# Reading a minibinder's interface with an SRPBCC family protein

The surface this binder covers is largely oily. It runs along a helical stretch of the target and onto neighbouring loops and a strand, with aromatic and aliphatic side chains bordered by arginines. The target is an SRPBCC family protein from Actinomycetes, and the binder is a helical chain of 75 residues.

Target sequence: MAIVEKSTILGASADAVWAAVKTPSAFRRVTRGLVMMPVIRNRTDEWQLGETVVGWVFLFGFIPFSRHHLHVASISEDSRTLTSQERGGVVRKWNHDIVVTPVNESQCEYLDRIDISAGLLTPLIVVYAHWFYRMRQRRWRVLAKELKP

Starting binder sequence: DDDDDDDDDRRRRLRRKLAEAQDLFADNMQPYGDFLDEADDDDDDDDEETREKRAKLRKGLLKTVIRLIEILAEL

Predicted starting complex, target first:
Amino acid sequence: MAIVEKSTILGASADAVWAAVKTPSAFRRVTRGLVMMPVIRNRTDEWQLGETVVGWVFLFGFIPFSRHHLHVASISEDSRTLTSQERGGVVRKWNHDIVVTPVNESQCEYLDRIDISAGLLTPLIVVYAHWFYRMRQRRWRVLAKELKP
Amino acid sequence: DDDDDDDDDRRRRLRRKLAEAQDLFADNMQPYGDFLDEADDDDDDDDEETREKRAKLRKGLLKTVIRLIEILAEL
Repeated sequence: MAIVEKSTILGASADAVWAAVKTPSAFRRVTRGLVMMPVIRNRTDEWQLGETVVGWVFLFGFIPFSRHHLHVASISEDSRTLTSQERGGVVRKWNHDIVVTPVNESQCEYLDRIDISAGLLTPLIVVYAHWFYRMRQRRWRVLAKELKP
Repeated sequence: DDDDDDDDDRRRRLRRKLAEAQDLFADNMQPYGDFLDEADDDDDDDDEETREKRAKLRKGLLKTVIRLIEILAEL
């Protein structure tokens, strides 16, 4: 069991970033080249509370890794928090919290917190997760510049 | 007990192989991440040289993952 937590400042309002966080379109944008999940490739509607998405995940966009289960466990408008409970293959737990917190009218703090369990592979998955979320948050910084308040 | 000694040796080999796999995985992710950082600022189609570089990096990642799977299959 291991926790990976990373945060960054985004150059957009908390409301603009939060609206994007709720969309699979933003997910695809910030994970391009890192992972790909074909079942949501063309999805345009927002994540729905309580839904479970099941499908293959491809590492680095091309290596079949596992049949992944993603459950949207909570969406809180008051705290701008989205929580998913995920698993697939050797990764028994990948519980992910996204929290968007206002800094000022044009900036917010974006936080990813991940609780990982993969047995003996947990240290390897943690190395991957640190890399993955660093890349993902860089892409969020780029995407945030395109968002409108 | 012979079984205990064999299990200890197996555990030591497993730990060593997992440490090697972790290092190998981290080392190969860095060049791929650097490539992705260079490509992410442009939505235009990549030129042929960039497509070939991506293909080579992806091939290296695939070989790394296959080797990790082979190590884990010995468990």

None of these binders has been made or tested, so every structure and binding effect here is a prediction. Each design mutates the incumbent, the best design so far, and is compared with it. Mutations always refer to the binder.

## The hydrophobic face

How does the L18F variant bind the target compared with the incumbent?

Prediction: About as well. In helix 1, the binder's Leu18 only grazes target Leu120 and Leu121, while the phenylalanine rests against target Leu124. The ring finds a suitably oily partner without any apparent gain, and the starting design remains the incumbent.

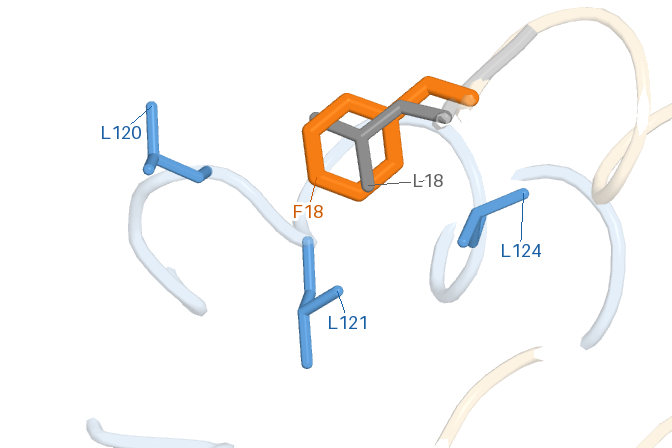
L18F beside target Leu120, Leu121 and Leu124, with the old side chain gray, the new one orange and target residues blue. Only one of the repeated predictions is pictured each time, with dashes for its possible hydrogen bonds; the text counts only contacts that most of the models share.

Are L36N and L61F together good or bad news for binding?

Prediction: Bad news, with a large loss and no reliable bound structure. Binder Leu36, in helix 1, lies against target Gly33 and Met135, and Leu61, in helix 3, against target Phe60 and Phe62. Asparagine may be too polar for the first site or phenylalanine too bulky for the second. Both leucines stay.

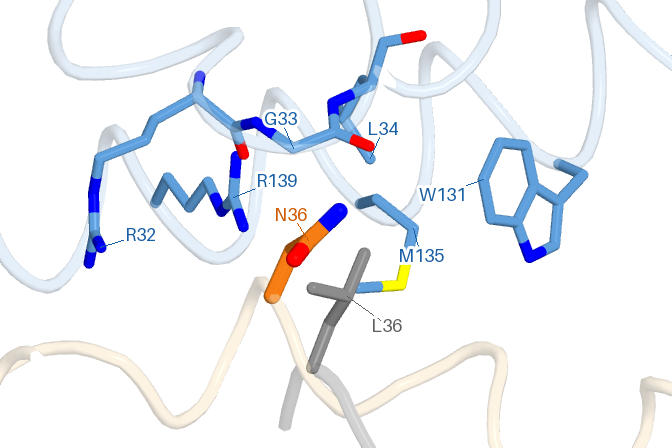
L36N overlaid on the earlier pose, near target Gly33, Trp131 and Met135.

How do M29F and L61Y rate as a modification?

Prediction: Very harmful, most likely, with no dependable placement on the target. In helix 1, binder Met29 fits among target Phe60, Val127, Tyr128 and Trp131, and its backbone hydrogen-bonds to Trp131. Rigid rings may crowd this site or Leu61's berth beside the target phenylalanines. Either mutation could be responsible, and neither is kept.

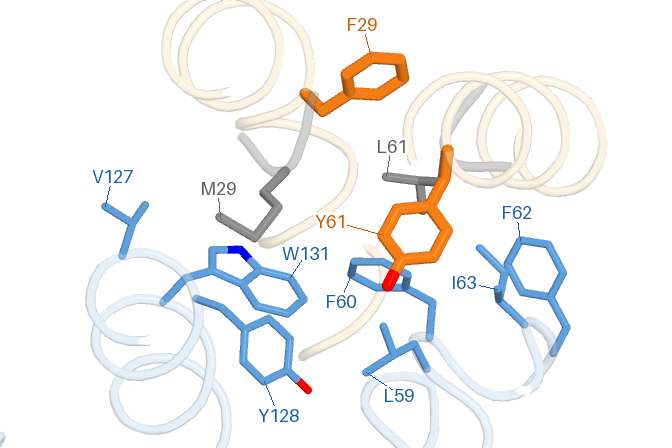
M29F and L61Y overlaid on the earlier pose, near target Phe60, Phe62, Tyr128 and Trp131.

## Around the target's tryptophan

How does the Q30E variant bind compared with the incumbent?

Prediction: More tightly. Binder Gln30, in helix 1, merely brushes target Arg134, whereas glutamate forms a salt bridge with it. A negative charge on a side chain of similar size probably explains the gain. This design becomes the incumbent.

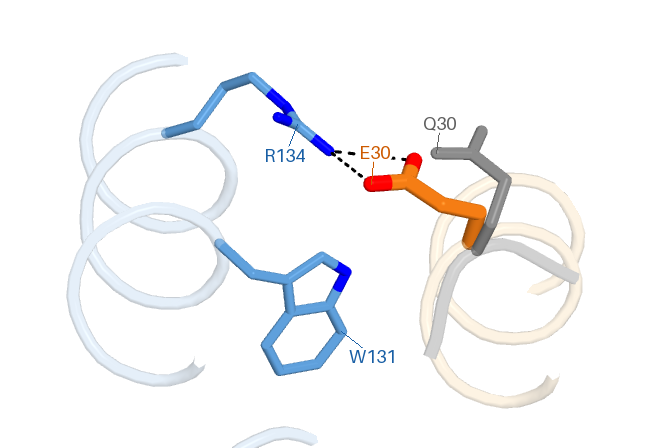
Q30E with target Trp131 and Arg134.

What kind of news is M29H for binding?

Prediction: Bad news, as binding suffers. Histidine retains binder Met29's packing and backbone hydrogen bond with target Trp131, but loses Phe60 and Tyr128. A shorter, more polar side chain seems unable to fill this aromatic pocket, so methionine stays.

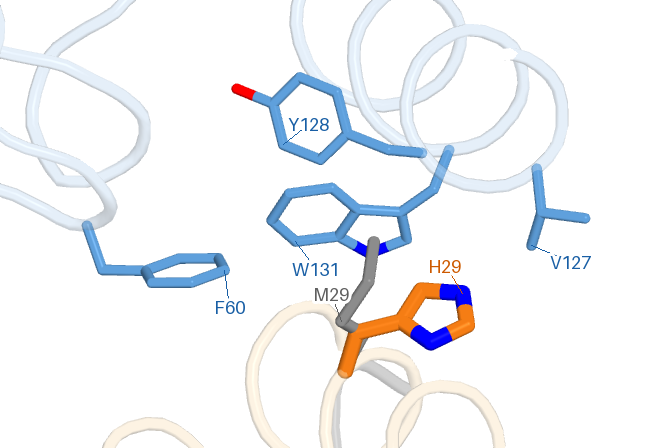
M29H among target Phe60, Val127, Tyr128 and Trp131.

How does the combination of Y32E and V65A rate?

Prediction: Most likely very harmful, leaving the bound arrangement uncertain. Binder Tyr32, in helix 1, hydrogen-bonds to the backbone of target Gly33 and Phe60 and leans on Phe60 and Trp131. Binder Val65, in helix 3, meets target Ile63. Glutamate swaps a ring for a charge and alanine removes hydrophobic bulk, so both could contribute. The pair is dropped.

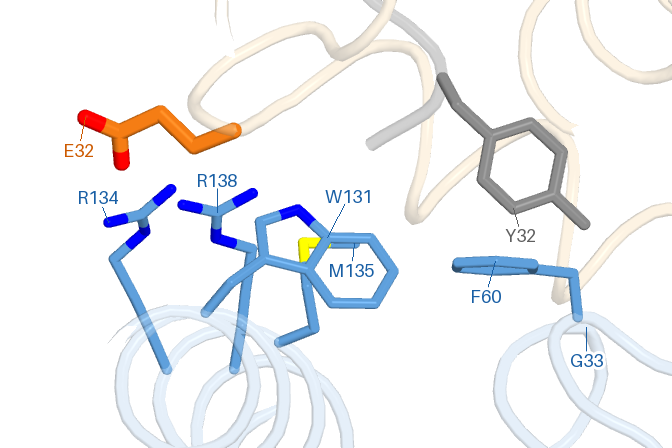
Y32E overlaid on the earlier pose, near target Gly33, Phe60 and Trp131.

## The third helix and the rim

How well does the R58V variant bind next to the incumbent?

Prediction: Far more weakly, with no trustworthy docked position. Binder Arg58, in helix 3, lies against target Phe62. Arginine's long chain and flat, charged tip can both suit an aromatic ring. Valine may lack the reach, and it is also less favorable in helices. Arg58 stays.

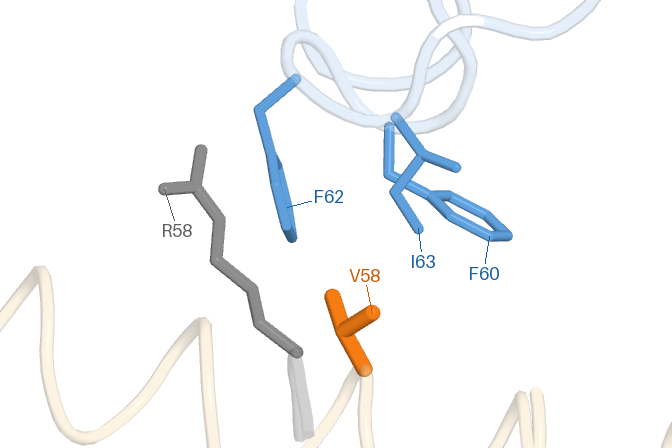
R58V near target Phe60, Phe62 and Ile63.

Is the pairing of E30V and L36Q good or bad news?

Prediction: Bad news, with weaker binding. Valine gives up binder Glu30's salt bridge and only skims target Trp131 and Arg134. Glutamine trades binder Leu36's packing on target Gly33 for glancing contact with Arg32, Gly33 and Arg139. A new salt bridge from binder Asp34 to target Arg138 apparently cannot compensate. The two mutations' shares are unknown, and the incumbent stands.

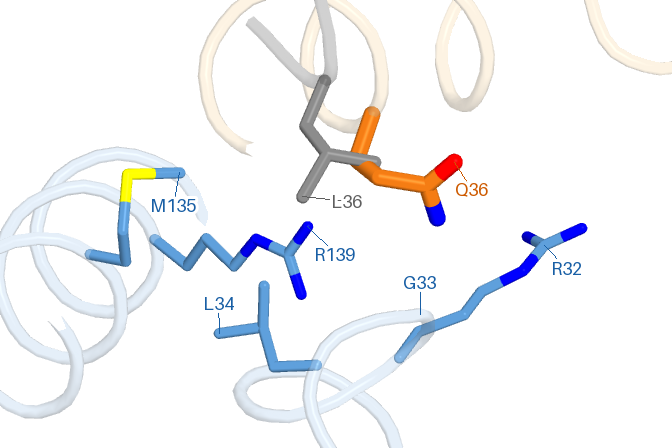
L36Q near target Arg32, Gly33, Met135 and Arg139.

How does L68K rate as a modification?

Prediction: Very harmful, in all likelihood, and no convincing complex emerges. Binder Leu68, in helix 3, sits against target Leu124. Lysine would bring a charge into this oily contact, where shedding its surrounding water is probably costly. The mutation is discarded.

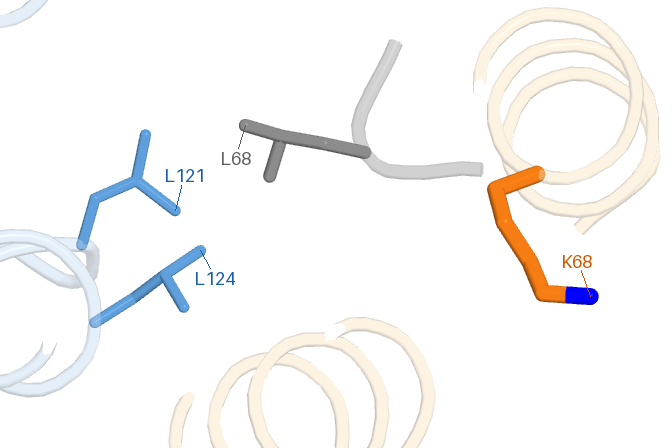
L68K overlaid on the earlier pose, near target Leu121 and Leu124.

How does the D41G variant compare with the incumbent in binding?

Prediction: It binds much the same. Binder Asp41, in helix 2, has a backbone hydrogen bond with target Arg32, while glycine makes no lasting contact. That peripheral bond appears dispensable, and the incumbent is unchanged.

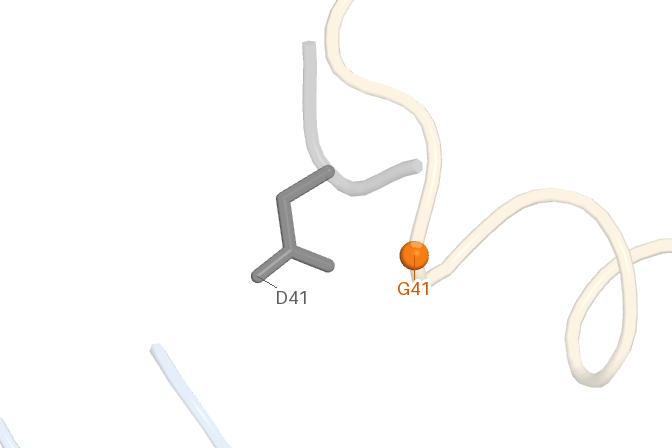
D41G, with the old binder overlaid on the new pose and no target residue near enough to draw.

## The aromatic patch and its border

What sort of news does M29Y bring for binding?

Prediction: Bad news, because binding falls. Tyrosine still meets target Phe60 and Trp131, but loses binder Met29's contact with Tyr128 and its backbone hydrogen bond to Trp131. Binder Tyr32 also loses its packing on Trp131. As with histidine, a rigid ring seems to fit less well than flexible methionine, which stays.

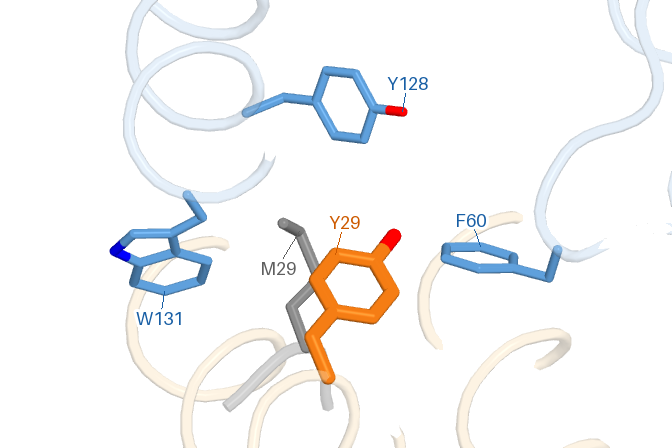
M29Y among target Phe60, Tyr128 and Trp131.

How do E30M and Y32K rate together?

Prediction: Most likely very harmful, with no well-defined binding mode. Methionine cannot make binder Glu30's salt bridge to target Arg134. Lysine removes binder Tyr32's ring from target Phe60 and Trp131 and adds positive charge near an arginine-rich surface. Either could hurt, and both are rejected.

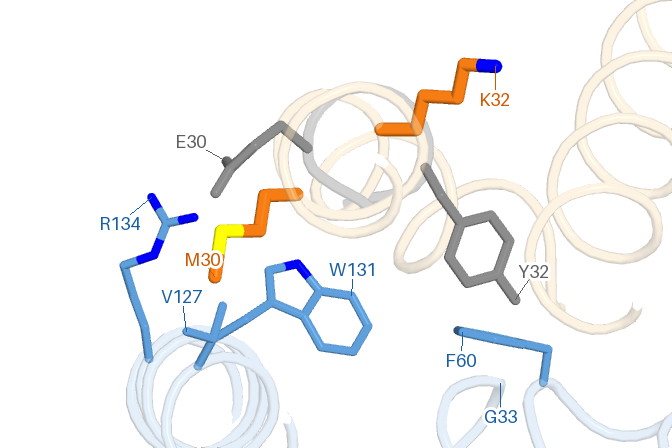
Y32K and E30M near target Gly33, Phe60, Trp131 and Arg134.

How does the F25Y variant bind relative to the incumbent?

Prediction: Much more weakly, and its position on the target is unresolved. Binder Phe25, in helix 1, nestles among target Phe60, Leu124 and Tyr128. Tyrosine adds only a hydroxyl, which suggests that this site lacks either room or a hydrogen-bond partner for it. Phe25 stays.

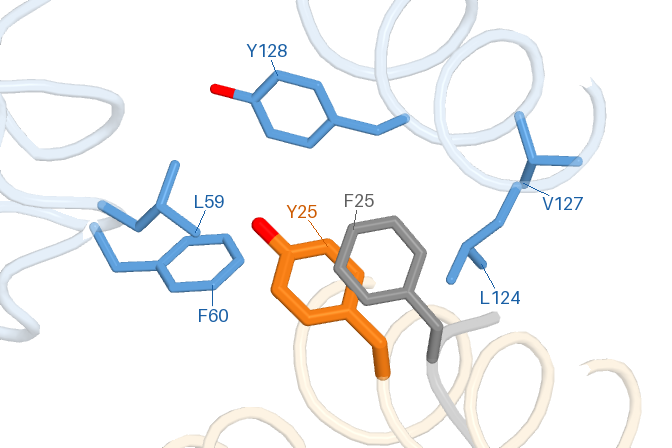
F25Y overlaid on the earlier pose, near target Phe60, Leu124, Val127 and Tyr128.

Is D41W good or bad news for binding?

Prediction: Neither, as binding holds about level. Tryptophan preserves binder Asp41's backbone hydrogen bond to target Arg32 and adds packing against that arginine. With the smallest and largest side chains both making little difference, this position looks tolerant. The incumbent keeps Asp41.

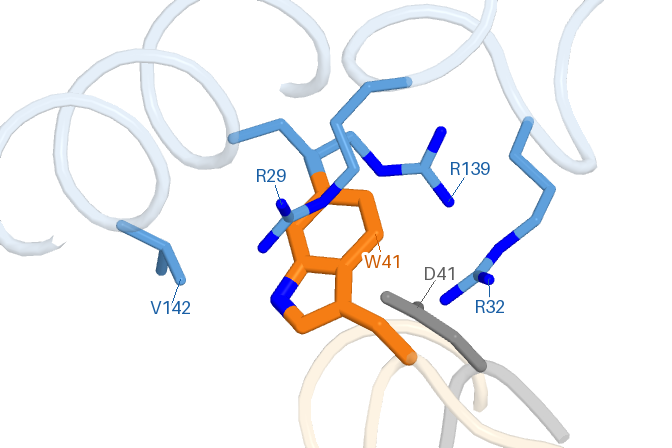
D41W near target Arg29, Arg32, Arg139 and Val142.

## Along the target's helix

How does L68M rate as a modification?

Prediction: Beneficial, most likely. Methionine meets target Leu124 just as binder Leu68 does, and the changes appear elsewhere. Binder Met29 gains target Val127, Asp34 forms a salt bridge with target Arg138, and Leu36 gains a backbone hydrogen bond to target Arg32. Meanwhile, binder Tyr32 loses its bond to target Gly33, and Leu61 its contact with target Phe62. A flexible side chain that, unlike lysine, is uncharged may let the interface settle better. This is the new incumbent.

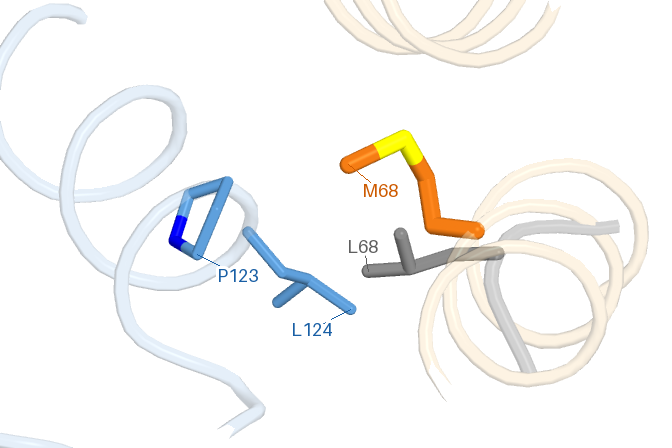
L68M near target Pro123 and Leu124, with the old binder overlaid on the new pose.

How does the variant with A26I and G33L bind compared with the incumbent?

Prediction: Far more weakly, without a credible bound structure. In helix 1, binder Ala26 lightly touches target Val127, and binder Gly33 just reaches target Trp131, Met135 and Arg138. Both mutations add bulk, which could hold the helix away from the target if either site is cramped. The incumbent stands.

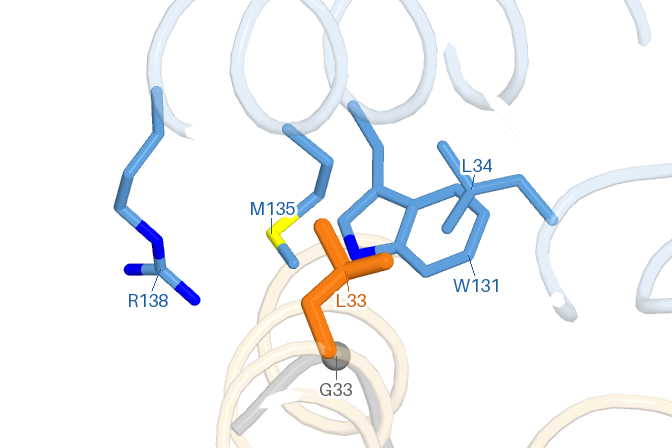
G33L overlaid on the earlier pose, near target Leu34, Trp131, Met135 and Arg138.

Are A26I and T50I together good or bad news?

Prediction: Good news, as binding rises. Isoleucine turns binder Ala26's light touch on target Val127 into hydrophobic packing. Binder position 50, in helix 3, has no persistent target contact before or after. Binder Ile69 gains target Leu121, while Phe25 and Met29 lose target Tyr128. The Val127 contact is a plausible cause, though neither mutation is tried alone. Since Ile26 is accommodated here, G33L is the likelier problem in the previous design. Both isoleucines enter the new incumbent.

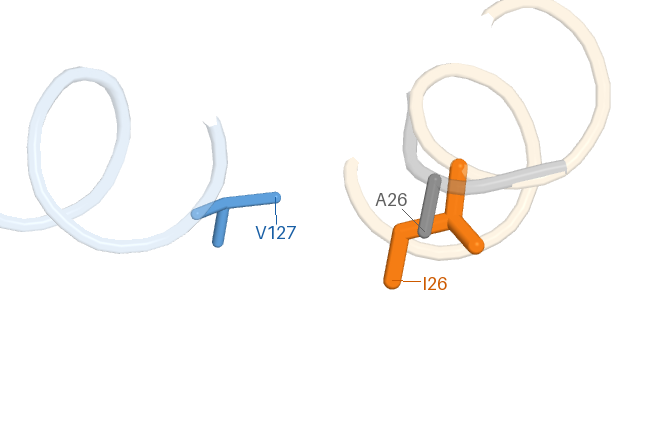
A26I beside target Val127.

How do M29H and D40E rate as a pair?

Prediction: Very harmful, most likely, with no reliable placement. Binder Met29 now touches target Phe60, Val127 and Trp131, while binder Asp40, in a loop, has no regular partner. Histidine is the main suspect, given its predicted loss on its own, but the contacts do not explain why this drop is larger. Neither mutation is kept.

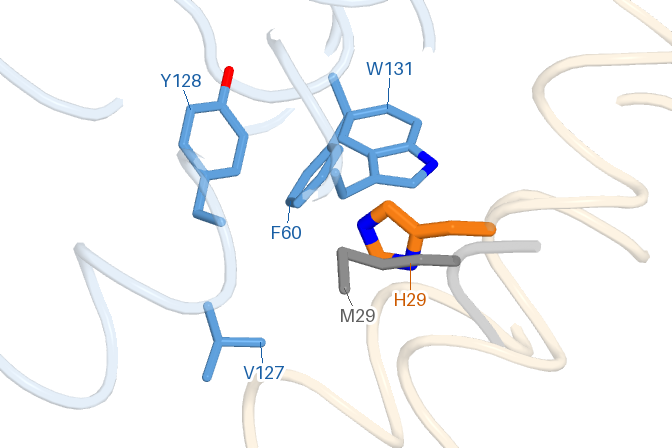
M29H near target Phe60, Val127, Tyr128 and Trp131.

## What this target wants

The best design carries A26I, Q30E, T50I and L68M. It is predicted to bind far better than the starting design, with a confidently modelled interface.

Final binder sequence: DDDDDDDDDRRRRLRRKLAEAQDLFIDNMEPYGDFLDEADDDDDDDDEEIREKRAKLRKGLLKTVIRMIEILAEL

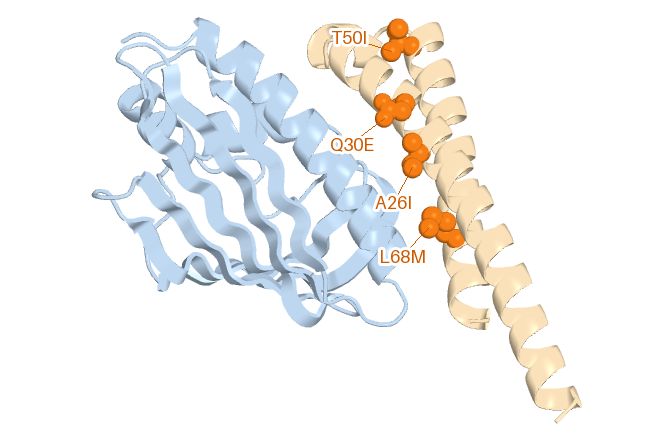
The final complex, with the target pale blue, the binder pale orange and side chains that differ from the start as orange spheres.

The predictions favor a closely fitted hydrophobic centre. Binder Phe25 and flexible Met29 cover target Phe60 and Val127, with Phe25 also reaching Leu124 and Met29 reaching Trp131. Binder Ile26 adds packing on Val127. Tyr32 contributes a ring against target Phe60 and Phe62 and a hydrogen bond to the Phe60 backbone, although it is only ever mutated alongside another residue.

From helix 3, the predictions favor long Arg58 against target Phe62 and uncharged Met68 against Leu124. Binder Leu61, Leu62, Ile69 and Leu72 extend the oily cover over target Phe60, Phe62, Ile63 and the stretch around Leu121.

At the rim, they favor acidic side chains facing the target's arginines. Binder Glu30 pairs with Arg134, the best-supported case, while Asp34 pairs with Arg138 and Asp37 with Arg138 and Arg139. Binder positions 18 and 41 tolerate the changes tried.

The predictions argue against a hydroxyl on the ring at binder position 25, histidine or tyrosine at 29, short valine at 58 and lysine at 68. With less certainty, because the mutations come in pairs, they also discourage bulk at 33, charge at 32, polar residues at 36 and rings at 61.